Target sequence: MAEQQAISELLHAYGAALDKGNVDETVALYTDDGVFMAPGYQPMVGTEALRKSYERVFASTRLDIEFDLLEIVITSAEWAFARSTATGTKLFIQRGDSEPHANQELFILRKVDGSWKIARYAFSSMKPIV

Starting binder sequence: GFKTPYDYILYLFENYDKEEALKRIEKYLIEDLGMYERVAKERVAALKKELENEEIYNKIKYGDDIKERSKYIEGLI

Structure prediction before any mutation:
Amino acid sequence: MAEQQAISELLHAYGAALDKGNVDETVALYTDDGVFMAPGYQPMVGTEALRKSYERVFASTRLDIEFDLLEIVITSAEWAFARSTATGTKLFIQRGDSEPHANQELFILRKVDGSWKIARYAFSSMKPIV
Amino acid sequence: GFKTPYDYILYLFENYDKEEALKRIEKYLIEDLGMYERVAKERVAALKKELENEEIYNKIKYGDDIKERSKYIEGLI
């Protein structure tokens, strides 16, 4: 269906932006009031907070991941949610080494001016808590 | 500015004594990086305990291998 395909393309574009470490490209995929929720940090709300967050992430790490879209549910004309996993490797740029990366993810999506955008994004680790 | 959070944290250890550096690191995590205060205090406390080993502290403050130095502080972020 056209809406599910558009959402799939949005989320794969998000994965690609992360792999490139492209701050502007990543932030552009969010709504203007978008929220990024990372463990240990306050929610980053809005374009400028999102930009600072991804600048920090991309300055320190680079991801090489594969997104597995598990579920896309369109709840209304302008709202949807999606679940995915992101698995692969995380390179630590300064250190020059890497570790496995495995996250499960929830996206709240909103259609703005005919285009789907990320309204809320949260993730948790798939790694055991030790 | 500094290129990465790691570069700034290492700068703090280079330019301040242990106690002052840890105070400035905690403030940086909370105010600049947006970490919850309780999480920042826990992570700084964990590093402070590790730095009771003076060999580790000296490697962080005086070492010349940025990869090794960065590994000791990675748990902060």

The target was a SnoaL-like domain-containing protein from the Leotiomyceta fungi, possibly a single domain of it, and the binder was a 77-residue miniprotein. The site on the target comprised a loop from Pro39 to Met44, a helical stretch bearing Arg56, Ala59 and Ser60, the strand residues Thr61 and Phe92, and a second loop bearing Gln94 and Arg95. Nothing was assayed, and all structures and effects on binding were predicted by a model.

In the starting complex, the binder's loop of Gly34, Met35 and Tyr36 ran along target Gly40, Tyr41 and Gln42. Binder Thr4 lay against target Ala59, and binder Pro5 and Leu33 against target Arg56, while the binder's helix 5 faced target Gln94 and Arg95. Each mutant was made from, and compared with, the best design so far, initially the starting sequence.

Once G34Y was in the sequence, predicted affinity was about the same. Binder Gly34 had formed a backbone hydrogen bond with target Gln42; the tyrosine kept it and added contact with target Met44. The loop evidently had room for a large side chain, but the extra contact brought no clear benefit, and the replacement was not retained.

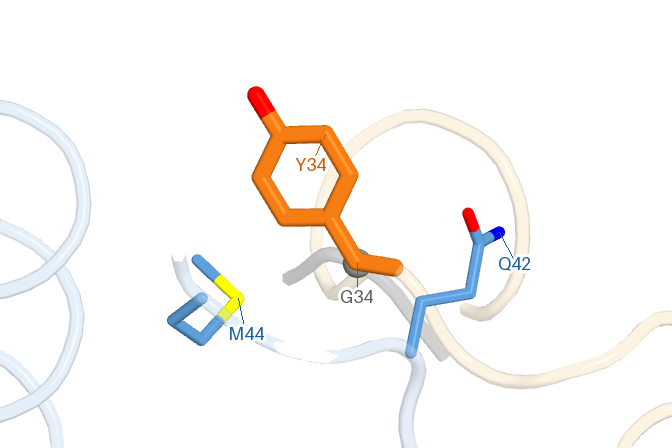
G34Y near target Gln42 and Met44, with the old side chain in gray, the new one in orange and target residues in blue. Only one of the repeated predictions is pictured each time, with dashes for its possible hydrogen bonds; the description keeps to bonds found in a majority of the models.

Introducing Y36R into the binder lowered its predicted affinity. In the same loop, binder Tyr36 had rested against target Tyr41 and Gln42 and made a backbone hydrogen bond with target Gly40. Arginine kept that bond and touched Gly40 and Tyr41, but no longer Gln42, and contacts also shifted elsewhere. A flat ring probably covered this stretch better than a flexible, charged chain, and Tyr36 was kept.

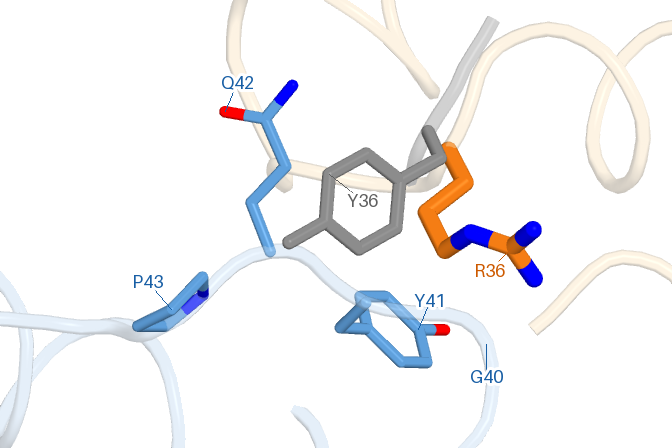
Y36R beside target Gly40, Tyr41, Gln42 and Pro43.

Following M35L/Y36S, the complex showed severely impaired binding in the model. Both original binder residues had lain against target Tyr41, and the mutant could not be placed reliably on the target. Losing the ring at position 36 may have contributed, in keeping with Y36R, but the two replacements were not tested separately. Neither was adopted.

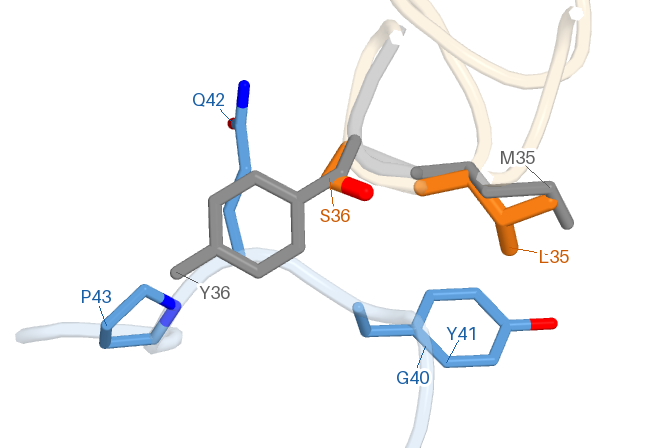
M35L/Y36S beside target Gly40, Tyr41, Gln42 and Pro43.

Against the best design so far, L33G was predicted to leave binding essentially unchanged. Leu33, in the binder's helix 2, had leaned on target Arg56. Glycine instead offered Arg56 a backbone hydrogen bond, and neighboring binder Asp32 gained a salt bridge and a backbone hydrogen bond with target Lys52. These polar contacts may have offset the missing side chain, but leucine stayed.

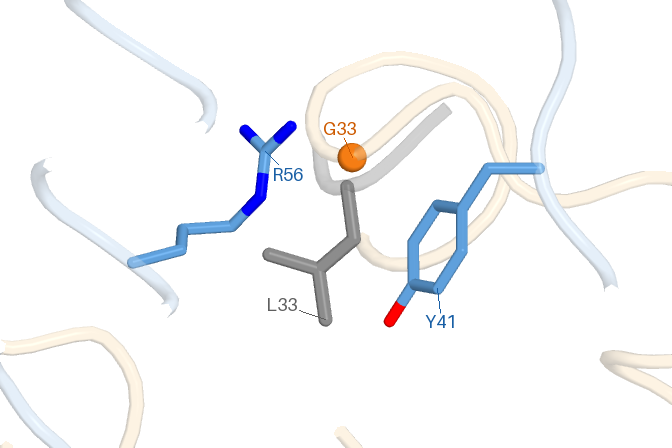
L33G near target Tyr41 and Arg56.

With I66M in place, predicted affinity was much as before. Methionine, like isoleucine, reached from the binder's helix 5 to target Gln94. One nonpolar side chain thus stood in for another, and the replacement was not taken forward.

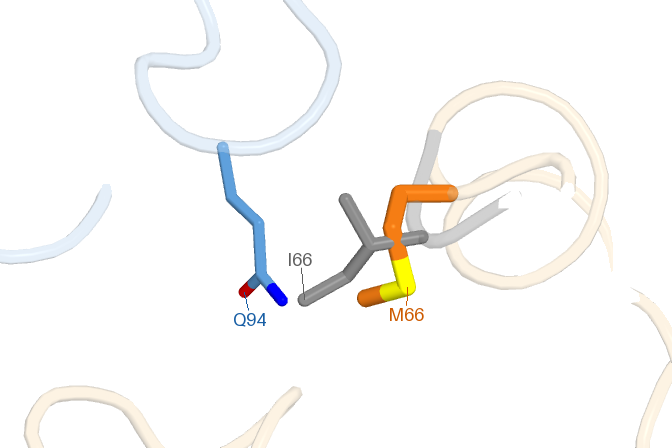
I66M next to target Gln94.

Introducing I66V kept the binder's predicted affinity at about the same level. The shorter valine only grazed target Gln94. Binder Asp7 also lost its hydrogen bond to Gln94, and binder Lys71 its salt bridge with target Asp97. None of these contacts therefore appeared essential, and Ile66 remained.

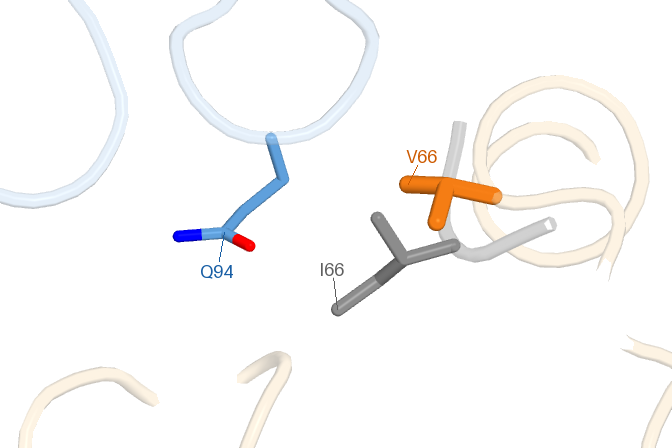
I66V next to target Gln94.

Following L33E, modelled binding was effectively unchanged. Binder Glu33 preserved the contact with target Arg56 and added a salt bridge to it, while the pairing of binder Lys71 with target Asp97 was lost. Exposed charge pairs often gain little because water already solvates both partners, which may have applied here. The mutant was set aside.

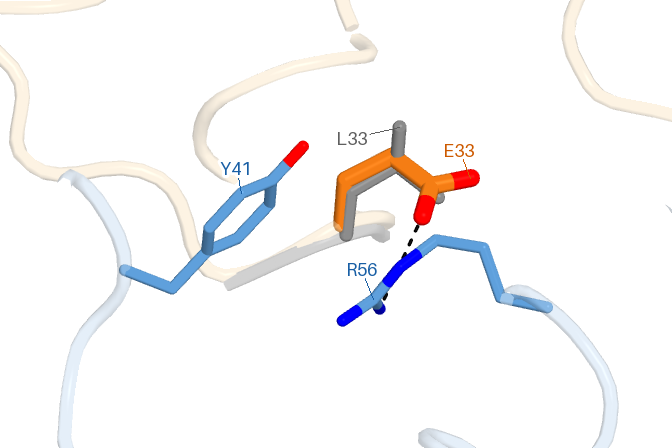
L33E near target Tyr41 and Arg56.

L33F was predicted to make a far poorer binder than the best design so far. The model found no dependable arrangement of the complex, so there were no new contacts to compare. Since leucine, glycine and glutamate had all been accommodated beside target Arg56, the rigid, bulky ring may not have fitted. Leu33 was again kept.

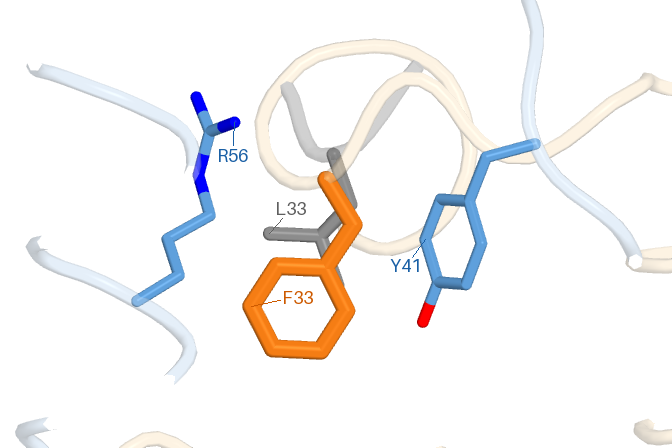
L33F near target Tyr41 and Arg56.

Once G34A/K67D was in the sequence, predicted affinity was much lower. Binder Gly34 had bonded to the backbone of target Gln42, and binder Lys67, in helix 5, had touched target Arg95; the mutant's position on the target was uncertain. The earlier tolerance of tyrosine at position 34 cast some suspicion on the aspartate, despite a charge complementary to Arg95. Neither replacement was tested alone, however, and both were discarded.

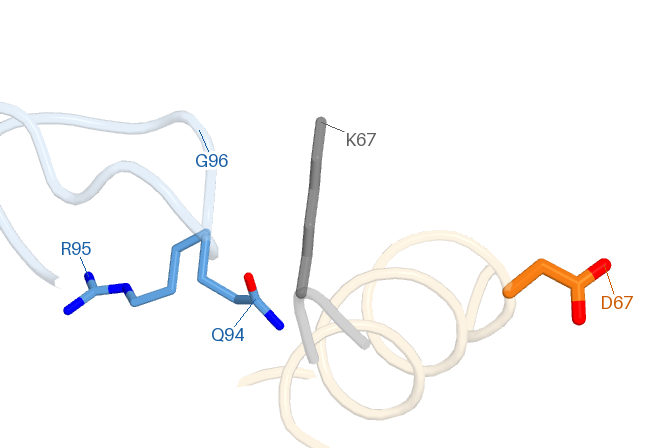
K67D near target Gln94, Arg95 and Gly96, with the mutant laid onto the earlier design's pose.

Introducing Y6F into the binder raised its predicted affinity. Tyr6, in the binder's helix 1, had only skimmed target Ser60, Phe92 and Gln94, whereas phenylalanine settled against target Ala59, Ser60 and Gln94. Binder Glu74 also gained contact with target Phe92, and binder Ser70 with Gln94, although binder Asp7, Ile66 and Lys67 lost contacts. Removing the hydroxyl may have let the ring sit closer in this setting. The mutant became the best design so far.

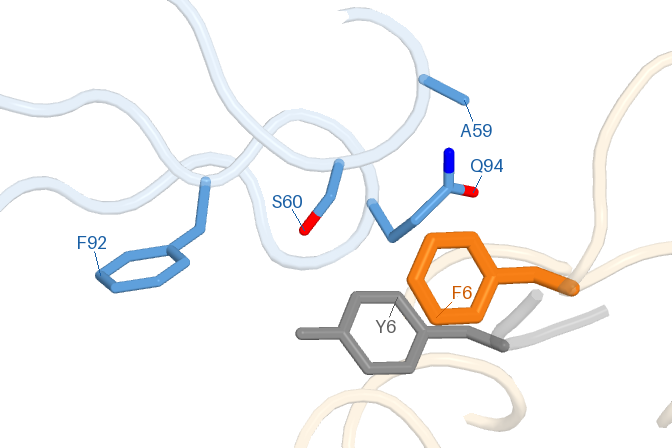
Y6F among target Ala59, Ser60, Phe92 and Gln94.

Following S70L, the complex showed improved binding in the model. Ser70, in the binder's helix 5, had by then touched only target Gln94, while leucine spanned both Gln94 and Arg95. Although polar at their tips, these target side chains have hydrocarbon stems that a leucine can cover, a plausible source of the gain. Binder Thr4 and Asp7 formed hydrogen bonds to Gln94, while binder Phe6 drew away from it and from target Ser60. S70L was carried forward.

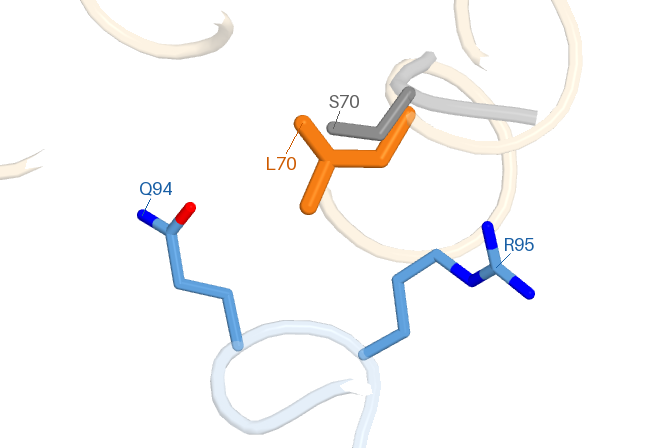
S70L against target Gln94 and Arg95, with the old binder laid onto the new pose.

Against the best design so far, P5W was predicted to give a better binder. Pro5, in the binder's helix 1, had by this stage made only marginal contact with target Arg56 and Ser60. Tryptophan lay against both and hydrogen-bonded to Ser60, and binder Phe6 returned to target Ala59, Ser60 and Gln94. An indole offers a broad face for arginine and an NH for serine, which probably outweighed the lost bonds from binder Thr4 and Asp7 to Gln94. P5W joined Y6F and S70L.

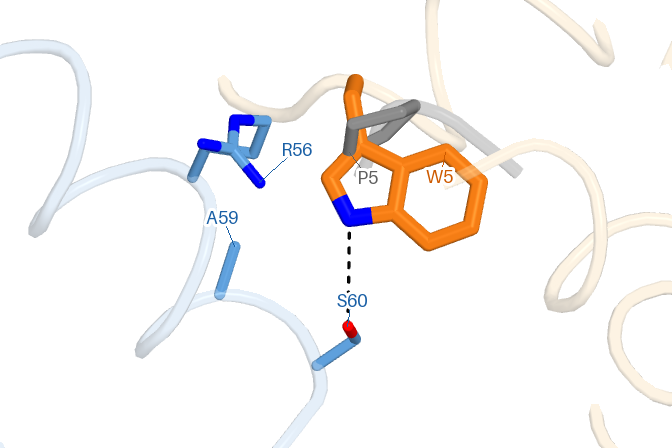
P5W against target Arg56, Ala59 and Ser60.

With F6L in the sequence, predicted affinity was far lower. Leucine lost the ring's contact with target Ala59 and scarcely reached target Ser60 and Gln94. Binder Glu74 also exchanged a hydrogen bond to Ser60 for a salt bridge with target Arg95. Hydrophobicity alone seemed insufficient at position 6 without the reach of an aromatic ring, and Phe6 was retained.

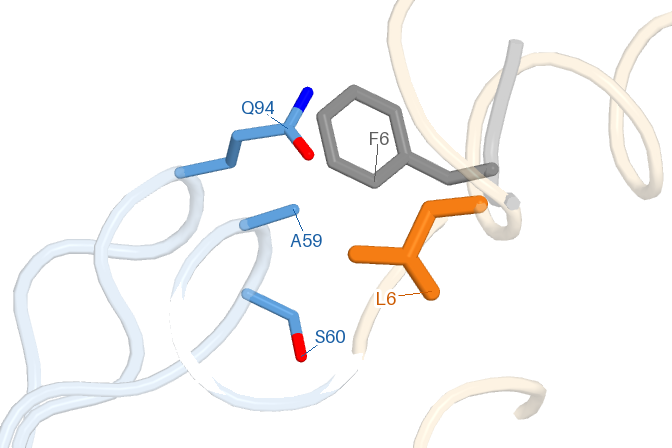
F6L near target Ala59, Ser60 and Gln94.

Introducing E74T sharply lowered the binder's predicted affinity. Glu74, in the binder's helix 5, had rested on target Phe92 and hydrogen-bonded to target Ser60. Threonine still touched Phe92 but bonded to target Arg95 instead, probably being too short to reach Ser60. Binder Phe6 lost target Ala59 and binder Ile77 lost target Arg56, and new hydrogen bonds elsewhere did not compensate. The replacement was dropped.

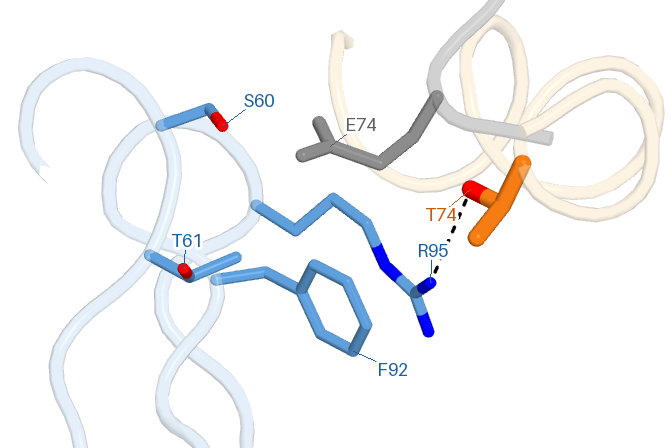
E74T near target Ser60, Thr61, Phe92 and Arg95.

Following I77Y, modelled binding was strongly impaired. At the binder's C terminus, tyrosine reproduced isoleucine's backbone hydrogen bond to target Tyr41 and its contact with target Arg56. The losses lay elsewhere: binder Trp5 parted from target Ser60, and binder Phe6 from target Ala59. Binder Glu74 paired with target Arg95, and binder Lys71 came close to that same positive charge. The larger side chain may have shifted helix 1 on the target, and Ile77 was kept.

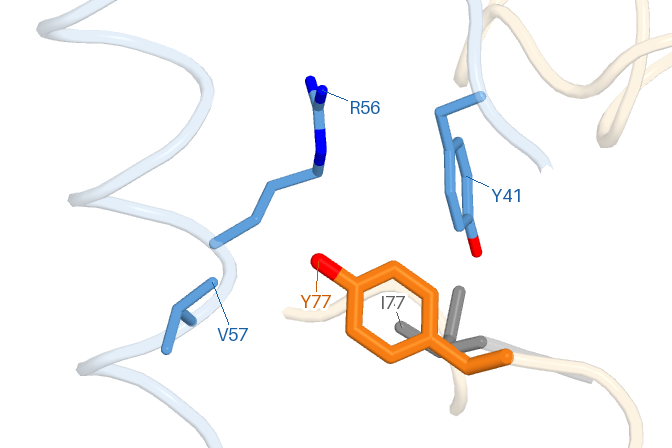
I77Y near target Tyr41, Arg56 and Val57.

K67G/E74Q was predicted to make a better binder than the best design so far. Binder Gln74 kept the glutamate's hydrogen bond to target Ser60 and its contact with target Phe92. Binder Gly67 largely gave up the lysine's contact with target Arg95, and binder Ile66 regained target Gln94. Removing a positive charge near Arg95 may have helped, as may a neutral amide beside Phe92, but their contributions could not be separated. Both replacements were carried forward.

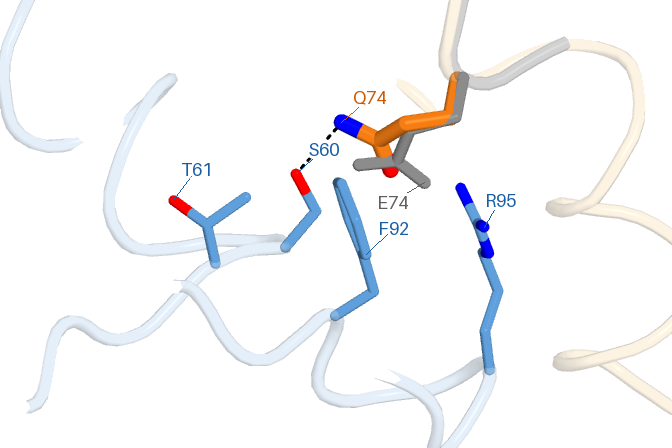
E74Q near target Ser60, Thr61, Phe92 and Arg95.

Once F6Y was in the sequence, predicted affinity was about the same. The restored binder tyrosine touched target Ala59 and Gln94 and hydrogen-bonded to the latter, while losing contact with target Ser60. Unlike Tyr6 in the starting design, it was well seated, suggesting that the cost of the hydroxyl depended on the surrounding residues. Phe6 stayed.

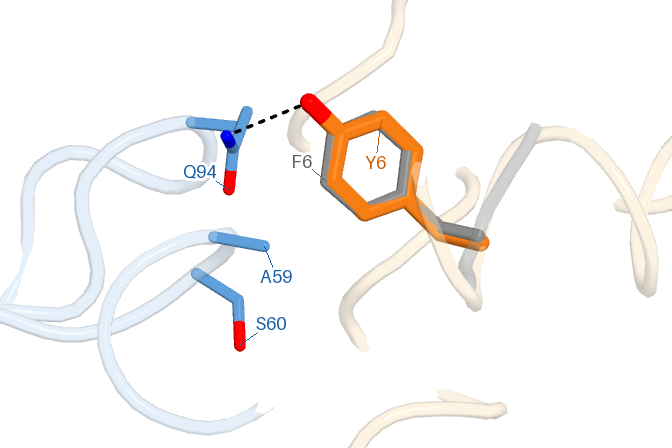
F6Y near target Ala59, Ser60 and Gln94.

Introducing K71R left the binder's predicted affinity essentially where it was. Lys71, in the binder's helix 5, had been only in slight contact with target Arg95. Arginine formed a salt bridge with target Asp97 but also approached the like charge of Arg95, while binder Leu70 lost Arg95 and binder Ile77 lost target Arg56. Gains and losses may have cancelled, and the replacement was not retained.

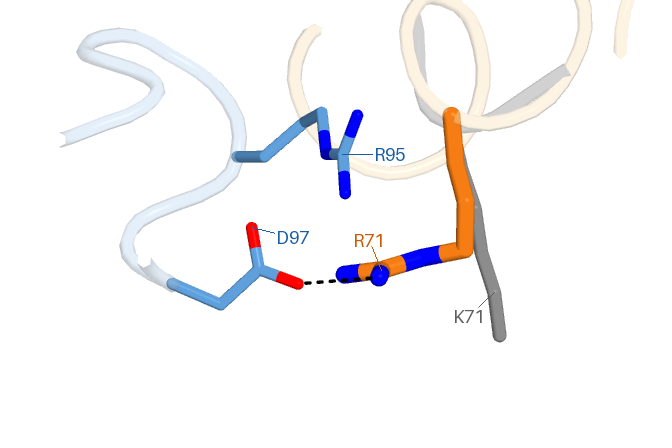
K71R near target Arg95 and Asp97.

The best design overall carried P5W/Y6F/K67G/S70L/E74Q. It was predicted to bind far better than the starting design, and its interface was modelled with confidence.

Final binder sequence: GFKTWFDYILYLFENYDKEEALKRIEKYLIEDLGMYERVAKERVAALKKELENEEIYNKIKYGDDIGERLKYIQGLI

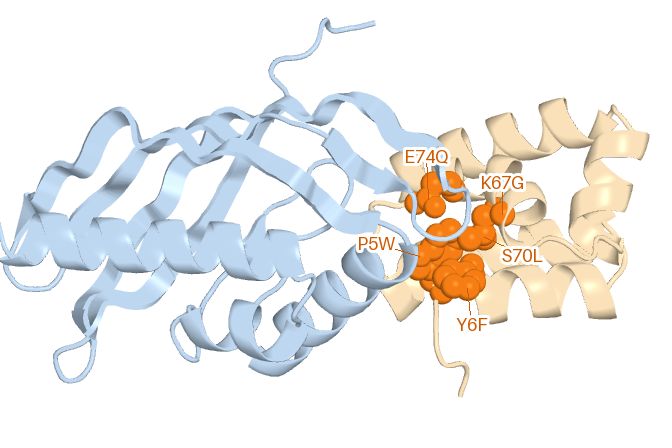
The whole final complex, with the target in pale blue, the binder in pale orange and the side chains that differ from the start as orange spheres.

For this target, the predictions favored aromatic coverage of the helix bearing Arg56, Ala59 and Ser60, with tryptophan at binder position 5 and phenylalanine, or in the final context tyrosine, at position 6. They favored leucine at binder position 70, across target Gln94 and Arg95, and a long polar side chain at position 74 that could lie on target Phe92 while bonding to Ser60. Glutamine served there, together with glycine at position 67. Along target Gly40 to Gln42, the preferred binder kept backbone hydrogen bonds from positions 34, 36 and 77, with Met35 and the Tyr36 ring against target Tyr41. Binder positions 66 and 71 tolerated the conservative replacements tried.

The predictions disfavored aromatic bulk at binder positions 33 and 77, leucine at 6, threonine at 74 and arginine at 36, as well as the pairs M35L/Y36S and G34A/K67D. New salt bridges brought no clear predicted gain, and were poor substitutes for close contact with target Ala59 and hydrogen bonding to target Ser60.